# Designing an antibody Fv against elongation factor 1-beta

The target is elongation factor 1-beta from Thermoprotei: MGKLVVIIKVFPKDININLDNLVETIRKNLPSYYEIKKYEKVPIAFGLSALVLSITMPEDVKGGTEELENLIRNLGEVSEVNVEYVSRI

The starting Fv, with its heavy (H:) and light (L:) chains each numbered sequentially: VH: QVQLQETGGGLVQPGGSMKISCVTSGFTLSKYVMSWVRQSPGKGLEWVAEILMKQFSGTTYYAPSVKGRFTVSRDDSQNMVYLQMNNLRAEDTGIYYCAQVDERKVAMDYWGQGTTVTVSS VL: DIVLTQTPLTLPVSPGQRATISCRASQSLSKYFLNYLNWYQQKPGQPPKLLVHAASKLASGVPARFSGSGSGTDFTLTIHPVEPEDFATYYCQQVLSDPYTFGGGTKLEIK

A model of the two together, with the target as the first chain:
Amino acid sequence: MGKLVVIIKVFPKDININLDNLVETIRKNLPSYYEIKKYEKVPIAFGLSALVLSITMPEDVKGGTEELENLIRNLGEVSEVNVEYVSRI
Amino acid sequence: QVQLQETGGGLVQPGGSMKISCVTSGFTLSKYVMSWVRQSPGKGLEWVAEILMKQFSGTTYYAPSVKGRFTVSRDDSQNMVYLQMNNLRAEDTGIYYCAQVDERKVAMDYWGQGTTVTVSS
Amino acid sequence: DIVLTQTPLTLPVSPGQRATISCRASQSLSKYFLNYLNWYQQKPGQPPKLLVHAASKLASGVPARFSGSGSGTDFTLTIHPVEPEDFATYYCQQVLSDPYTFGGGTKLEIK
């Protein structure tokens, strides 16, 4: 079964949110067929960082990345998500 | 139509103070990070200061060259961004632009026309 | 601070030709498949105008004759075909690390 790598940027709702803790919150709330491979903290404005995740998922998930985006977006610590890159592996 | 217009520049002596303004229209100011960038022949383009939107408590950041001397502020209800410049030095001379920062692009998406600040004895 | 070195300083081209402008960073601007480099155009008496963000993504309203590419430390802006309105100065900007810094500019001139 083919897999996708999804690079997704997660914008925190508040400057005080600990992004390392947010990764673990995301991990706990995703179905097991989503696997977080790596994450980074990146600037989105001077002094403000977002979380960038590399996530693998099955290529045959219904609706593509929509479920992944919504599960993350619906967390109370998350303002918004943006899919930056999708590629087959 | 996004519009930004800086005002308040002029001639000032070293050690003096000046407040410049950015009048905004065509967008909801409170939803955007705003930045000040200056341009001079000797230093080119140089980021100066940035102010986050109220979602992030309006936190401010400054380049090391101006920290402690400059204060950026905003009045979202009046569509204004301000830069208070104190203890001005010759190296602060330049054209000062305000810019609307798009946090998703991480880019200065729209810029004003600039106002010239000249620090000279 | 991350230093951006643009080459050439001045680029003479004729309309209709290809222009290629280079920006080299003192350290990688790539972080996990994302490239934190922007391109701006500036004409005399005007502010900079955003052309490209994330190294390769065109800003709204920018003609398709502009393209950005590159990763790591090496980035290019390409204009093909060059039109008369494209003669201007082009700046790269890094937005990975504080303070955000700009390249010194490349002036595109009519040959």

All structures here are predicted, and every verdict on binding is computed from them rather than measured.

## The heavy-chain loops and their light-chain neighbours

What happens if H:Glu50 changes to Gln in CDR-H2 and H:Val101 to Trp in CDR-H3? The design ranks better and becomes the parent, the best design so far, on which the next round builds. H:Gln50 keeps glutamate's packing and backbone hydrogen bond with target Phe46. H:Val101 had no steady contact, whereas the larger tryptophan lies against target Ile44 and Ala45 and hydrogen-bonds to the Ile44 backbone. Covering that nonpolar stretch plausibly helps, though the two changes share the credit.

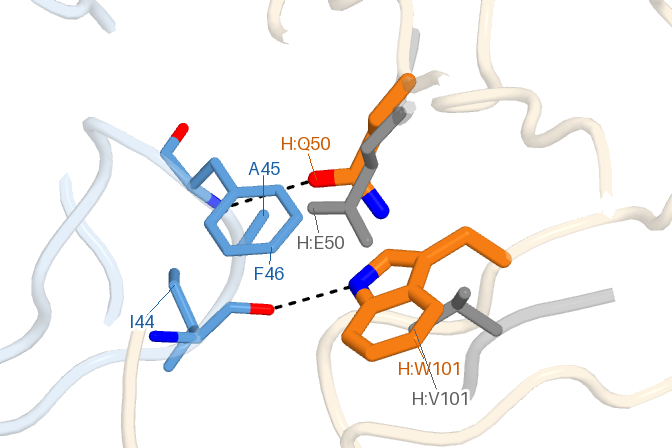
H:Glu50 to Gln and H:Val101 to Trp beside target Ile44, Ala45 and Phe46, with old side chains gray, new ones orange and target residues blue. Each close-up shows one of several predicted models, with close polar atoms joined by dashes; the text goes by what most predictions agree on, which may be fewer bonds.

Suppose H:Gln50 returns to Glu while L:Tyr32, in CDR-L1, changes to Trp? The ranking hardly moves, and the parent stays. Position H:50 meets target Phe46 as before. L:Tyr32 rested on target Lys38 and Glu40; tryptophan extends to Ile7, Tyr39, Val52, Leu53 and Ser54 and hydrogen-bonds to Glu40. Either that wider footprint adds little or the glutamate cancels it.

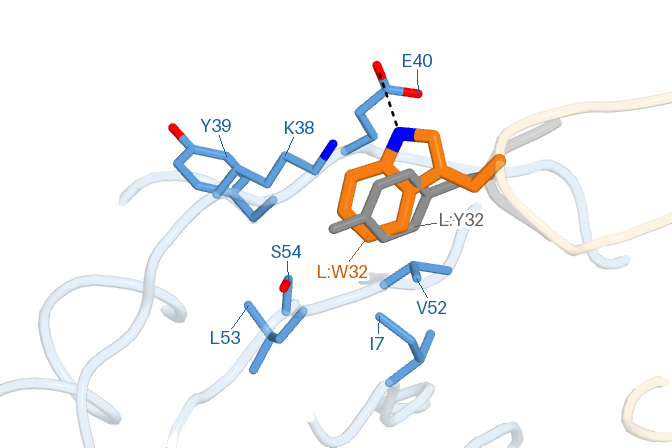
L:Tyr32 to Trp, with target Ile7, Lys38 to Glu40 and Val52 to Ser54.

What does changing H:Arg104 to Phe do to CDR-H3? The result ranks level with the parent and is set aside. Arginine's salt bridge to target Glu80 and hydrogen bond to Asn82 disappear, but the ring still presses against Phe11 and Glu80, and H:Leu52 gains contact with target Leu48. Packing may make up for the lost polar bonds.

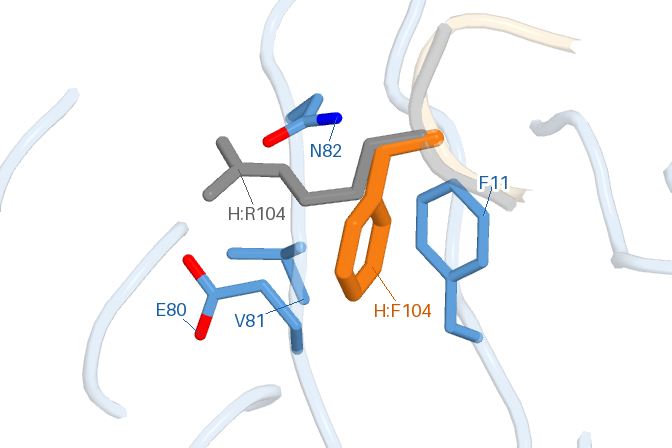
H:Arg104 to Phe, with target Phe11, Glu80 and Asn82.

And H:Phe56 to Ile, in CDR-H2? This too ranks about the same and is not kept. Isoleucine gives up target Lys13 and Asp14, and H:Gln55 loses its hydrogen bond to the Lys13 backbone. Contact with target Ile15 and Leu48 survives, suggesting that this hydrophobic pair matters most here.

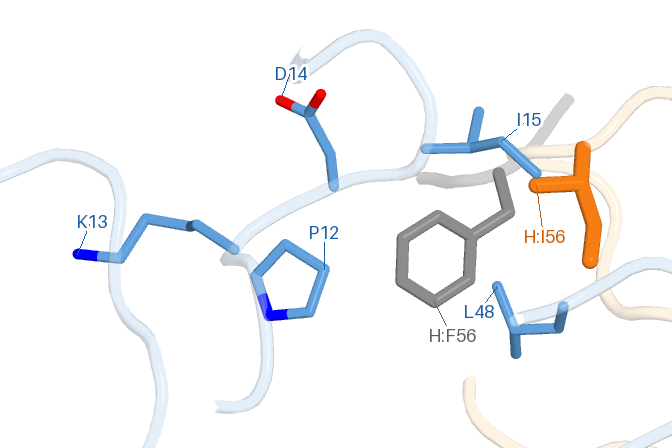
H:Phe56 to Ile, with target Lys13, Asp14, Ile15 and Leu48.

How does the light chain take L:Tyr36 to Arg in CDR-L1, with L:Asp98 to Asn in CDR-L3? The pair ranks worse. Arginine preserves tyrosine's hydrogen bond to the target Pro43 backbone, but loses the packing and brings a positive charge near target Lys9. L:Asn98 contacts target Phe46 just as aspartate did, while L:Lys31 and L:Tyr100 lose hydrogen bonds to the target backbone. Repulsion is a reasonable suspect, though unproven.

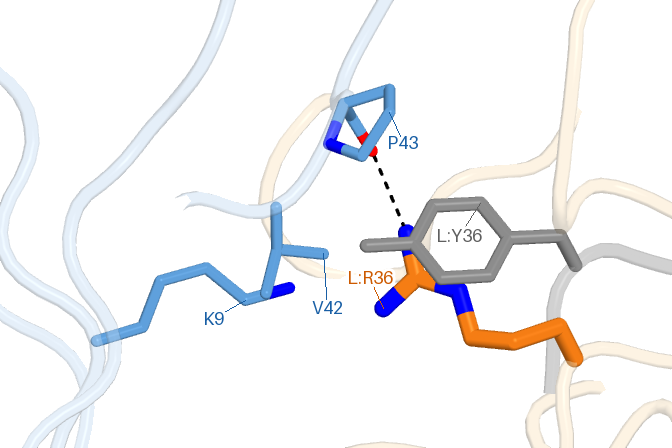
L:Tyr36 to Arg, with target Lys9, Val42 and Pro43.

What if H:Trp101 reverts to Val and H:Arg104 changes to Pro? The design ranks far worse, and no reliable bound arrangement emerges. Valine removes the ring that covered target Ile44 and Ala45, and proline cannot reproduce arginine's bonds to Glu80 and Asn82. Since the starting design docked with valine, proline's backbone restriction may add to the damage.

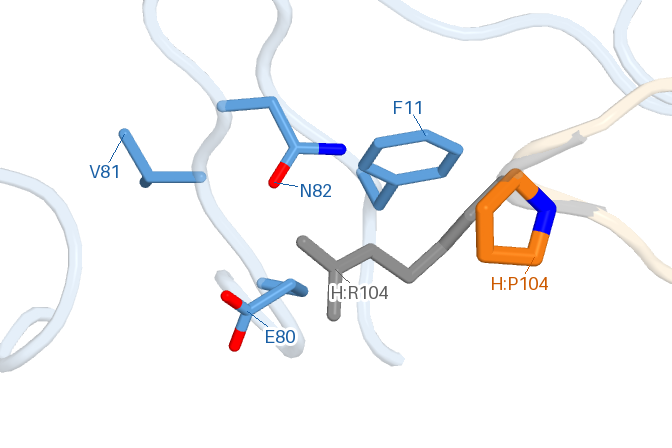
H:Arg104 to Pro, with target Phe11, Glu80 and Asn82.

What comes of pairing H:Leu52 to Tyr with H:Phe56 to Ile? This ranks far worse, and the model cannot place the antibody with confidence. H:Leu52 only grazed target Ile15, Ala45 and Phe46. Because H:Ile56 was tolerated alone, suspicion falls on the tyrosine or the combination; perhaps there is no room for a ring at H:52.

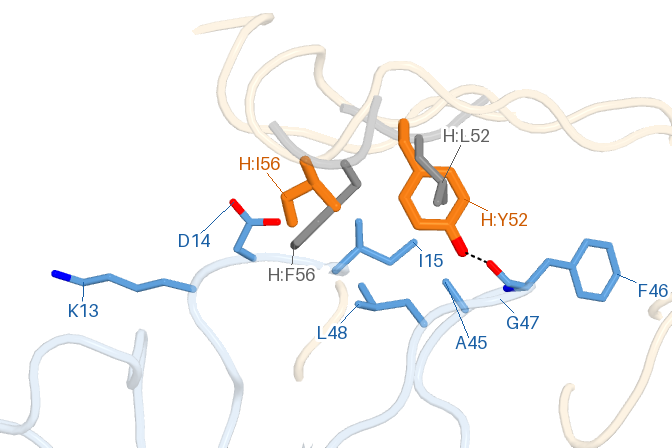
H:Leu52 to Tyr and H:Phe56 to Ile, with target Lys13 to Ile15 and Ala45 to Leu48.

Where does H:Arg104 to Asn, with L:Leu34 to Phe in CDR-L1, leave the design? It ranks worse than the parent. The shorter asparagine retains target Phe11 but lets go of Glu80 and Asn82. L:Leu34 sat against target Val42 and Glu84, whereas phenylalanine merely brushes Lys9 and Glu84. Both sites lose contact, so either could be responsible.

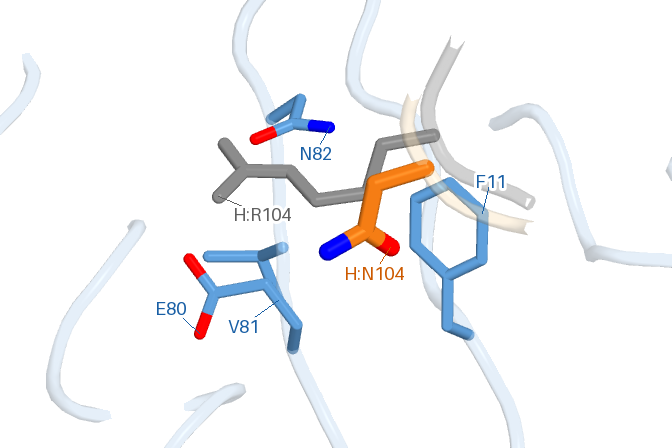
H:Arg104 to Asn, with target Phe11, Glu80 and Asn82.

How about H:Phe56 to Asn together with H:Val106 to Ile in CDR-H3? A worse ranking follows. H:Ile106 meets target Ile44 as valine did, but H:Asn56 holds only Leu48 of the patch phenylalanine covered. The tolerated isoleucine at H:56 also held target Ile15, so a small polar side chain probably suits this spot poorly.

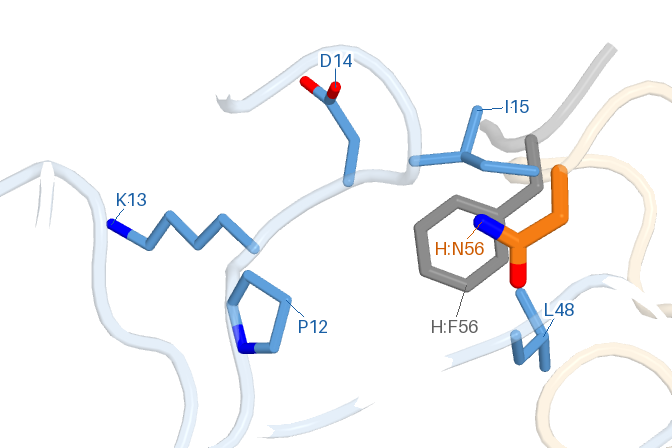
H:Phe56 to Asn, with target Lys13, Asp14, Ile15 and Leu48.

What if H:Arg104 changes to Gly, again alongside L:Leu34 to Phe? This round ranks worse as well. With no side chain, H:Gly104 just skims target Lys9 and Phe11, and L:Phe34 scarcely reaches Lys9. Losing Glu80 fits the pattern of a site that needs reach, but L:Phe34 accompanies both the asparagine and the glycine and could explain both results.

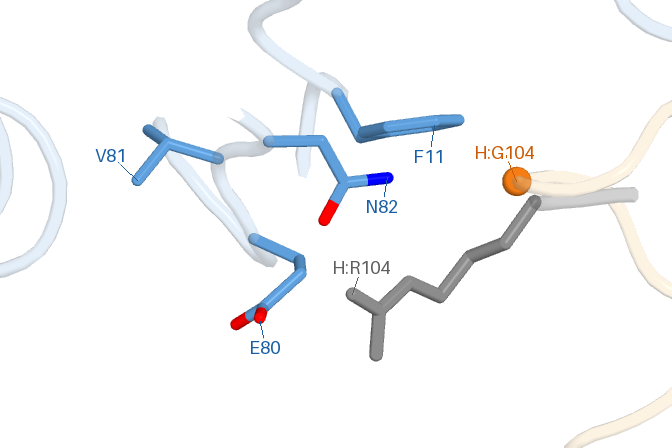
H:Arg104 to Gly, with target Phe11, Glu80 and Asn82.

## The strands under CDR-L1 and the surface around target Ile44

What does L:Tyr32 to Trp do on its own? It ranks better and is carried forward. The indole again spreads beyond target Lys38 and Glu40 to Ile7, Tyr39, Val52, Leu53 and Ser54, with a hydrogen bond to Glu40. A broad, flat ring appears to suit these neighbouring strands. The same change brought no gain alongside H:Glu50, which implies that glutamine is preferable there, although their similar contacts do not show why.

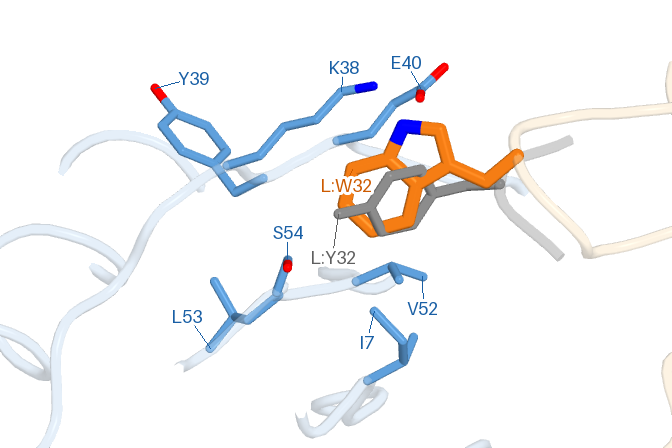
L:Tyr32 to Trp, with target Ile7, Lys38 to Glu40 and Val52 to Ser54.

Does anything shift with H:Glu103 to Pro in CDR-H3 and L:Asp98 to Ser? The ranking is essentially unchanged, so the parent stands. Glutamate only grazed target Phe11, Ile44 and Leu48, and proline settles against Ile44. Serine keeps aspartate's contact with target Phe46. Neither acidic side chain seems essential.

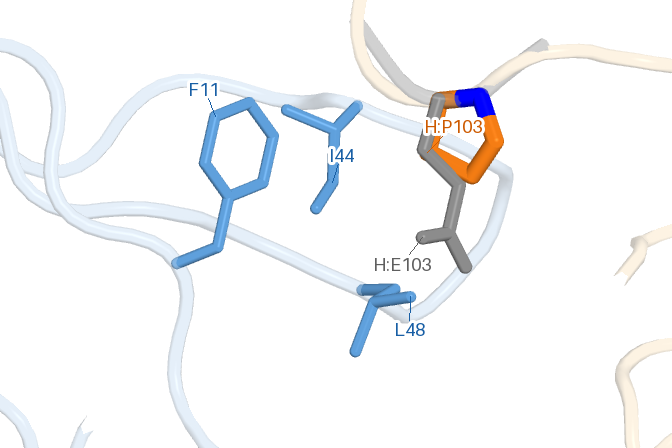
H:Glu103 to Pro, with target Phe11, Ile44 and Leu48.

Now what about H:Glu103 to Arg with L:Tyr36 to Phe? Together they rank better, giving a new parent. H:Arg103 leans on target Ile44, presumably through its hydrocarbon stem, with no salt bridge. L:Phe36 gives up the hydrogen bond to the target Pro43 backbone but now covers both Val42 and Pro43. Arginine at L:36 kept that bond in a design that fell behind, so nonpolar packing may count for more here.

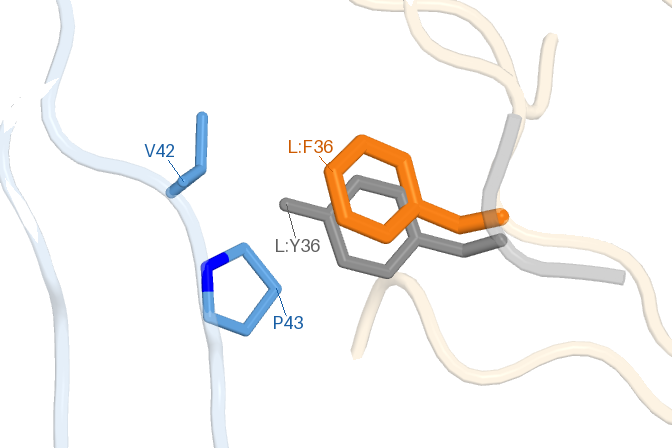
L:Tyr36 to Phe, with target Val42 and Pro43.

What follows from H:Gly58 to Ser in CDR-H2 and L:Pro99 to Leu in CDR-L3? The design ranks better, and both changes stay. Neither residue at H:58 has a steady target contact, and both at L:99 only brush target Phe46. Elsewhere, L:Trp32 regains target Ile7, lost in the previous round, while H:Gln50 stops packing against Phe46. The contacts offer no clear explanation; replacing glycine and proline may alter loop shape.

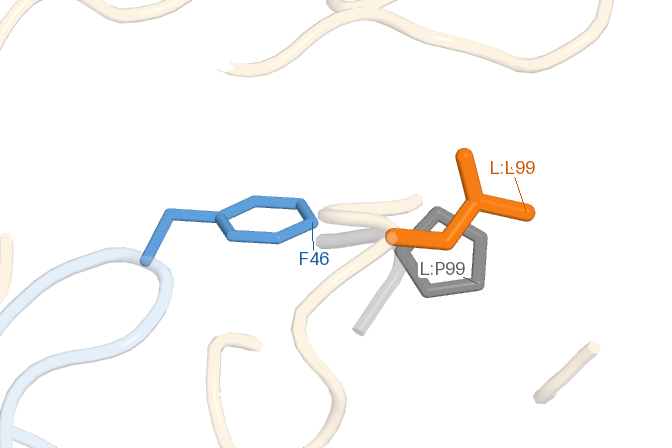
L:Pro99 to Leu, with target Phe46.

Next, H:Arg103 to Leu and L:Leu34 to Gly: how do they fare? They rank better and pass into the parent. H:Leu103 keeps the contact with target Ile44, now with a wholly nonpolar side chain. L:Gly34 abandons target Val52, yet L:Lys31 gains Val42 and Pro43 while losing its bond to the Lys41 backbone, and L:Trp32 forms a backbone hydrogen bond with Glu40. Glycine may let CDR-L1 settle differently, though its effect is not separated from leucine's.

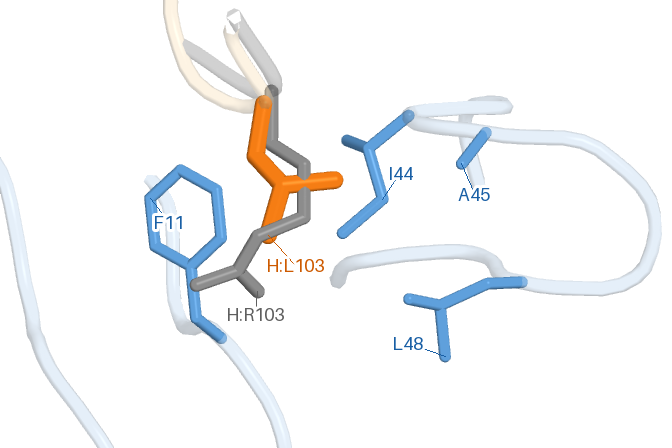
H:Arg103 to Leu, with target Phe11, Ile44, Ala45 and Leu48.

## Around target Phe46 and Ile7

What is the effect of H:Leu52 to Arg with L:Asp98 to Glu? The design ranks far worse. Where leucine made only glancing contact, arginine hydrogen-bonds to the backbone of target Phe46 and Gly47, but H:Trp101 loses its packing on Ile44. L:Glu98 still contacts Phe46. As with tyrosine, a larger residue at H:52 may crowd the site, and new hydrogen bonds do not guarantee a better interface.

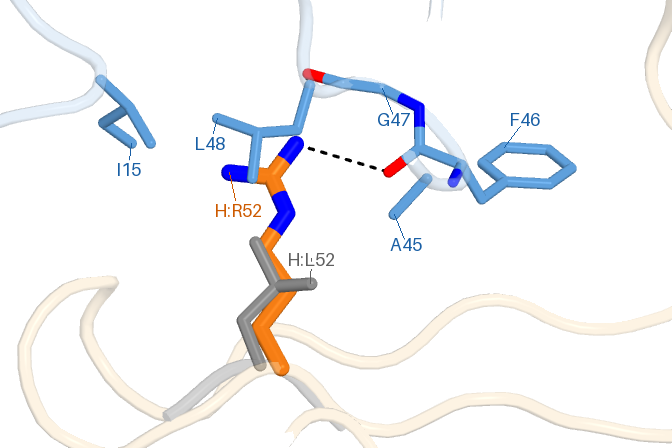
H:Leu52 to Arg, with target Ile15 and Ala45 to Leu48.

Suppose L:Phe33 changes to Tyr in CDR-L1 and L:Tyr100 to Thr in CDR-L3? The outcome is a worse ranking. L:Tyr33 keeps target Val52 but trades Ile7 and Glu84 for Val42, and L:Lys31 slips off Val42 and Pro43. L:Thr100 makes no steady contact, forfeiting tyrosine's packing and backbone hydrogen bond with target Phe46. Threonine is probably too short, though the CDR-L1 rearrangement could also cost something.

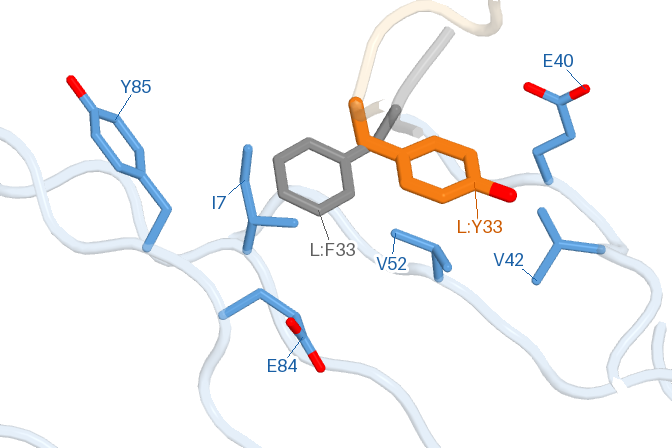
L:Phe33 to Tyr, with target Ile7, Val42, Val52 and Glu84.

And what of H:Trp101 to Ile with L:Phe33 to Met? This combination ranks far worse. Isoleucine hardly reaches target Ile44, losing both Ala45 and the backbone hydrogen bond. Methionine keeps target Ile7 but releases Val52 and Glu84, and L:Tyr100 no longer packs against Phe46. Hydrophobicity alone seems insufficient to replace the two rings, although their contributions cannot be separated.

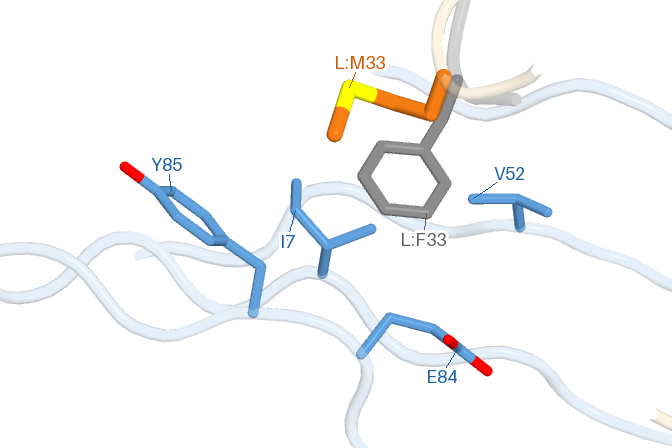
L:Phe33 to Met, with target Ile7, Val52 and Glu84.

## The whole interface

The best design is the parent formed in round 15, which ranks far better than the start and has a confidently predicted interface. It carries H:Gln50, H:Ser58, H:Trp101, H:Leu103, L:Trp32, L:Gly34, L:Phe36 and L:Leu99.

Its sequence is: VH: QVQLQETGGGLVQPGGSMKISCVTSGFTLSKYVMSWVRQSPGKGLEWVAQILMKQFSSTTYYAPSVKGRFTVSRDDSQNMVYLQMNNLRAEDTGIYYCAQWDLRKVAMDYWGQGTTVTVSS VL: DIVLTQTPLTLPVSPGQRATISCRASQSLSKWFGNFLNWYQQKPGQPPKLLVHAASKLASGVPARFSGSGSGTDFTLTIHPVEPEDFATYYCQQVLSDLYTFGGGTKLEIK

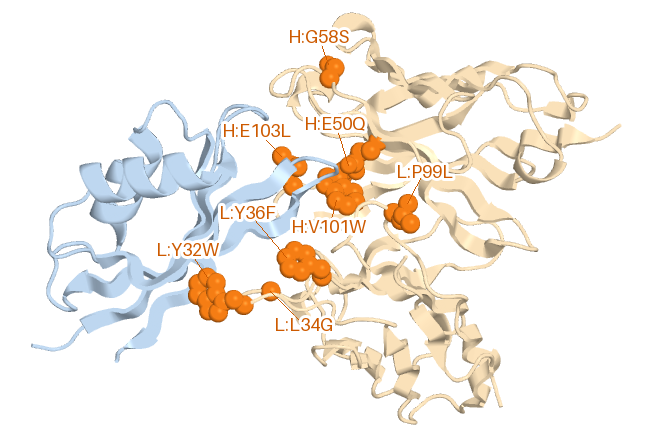
The whole final complex, with the target pale blue, the binder pale orange and side chains that differ from the start as orange spheres.

The predictions favor nonpolar cover of the target from Val42 to Phe46, supported by hydrogen bonds to its backbone. L:Phe36 covers Val42 and Pro43, while H:Trp101, H:Leu103 and H:Val106 gather on Ile44. Target Phe46 is surrounded by the aromatic H:Trp47, H:Tyr61 and L:Tyr100, with neutral H:Gln50 bonding to its backbone.

On the target strands bearing Ile7, Glu40 and Val52, the predictions favor broad rings, tryptophan at L:32 and phenylalanine at L:33, with glycine accepted at L:34. Target Ile15 and Leu48 appear to want a sizeable hydrophobe at H:56, either phenylalanine or isoleucine. Position H:104 seems to need enough reach for target Glu80, whether by arginine's salt bridge or phenylalanine's packing. Salt bridges from L:Lys31 to target Glu40 and L:Lys57 to target Glu84 complete the surface.

The predictions discourage larger residues at H:52, positive charge near target Lys9, proline or short side chains at H:104, phenylalanine at L:34, a small polar residue at H:56, and loss of the rings at H:101 and L:100. These cautions all come from paired changes, so each is less certain than the isolated gain from tryptophan at L:32.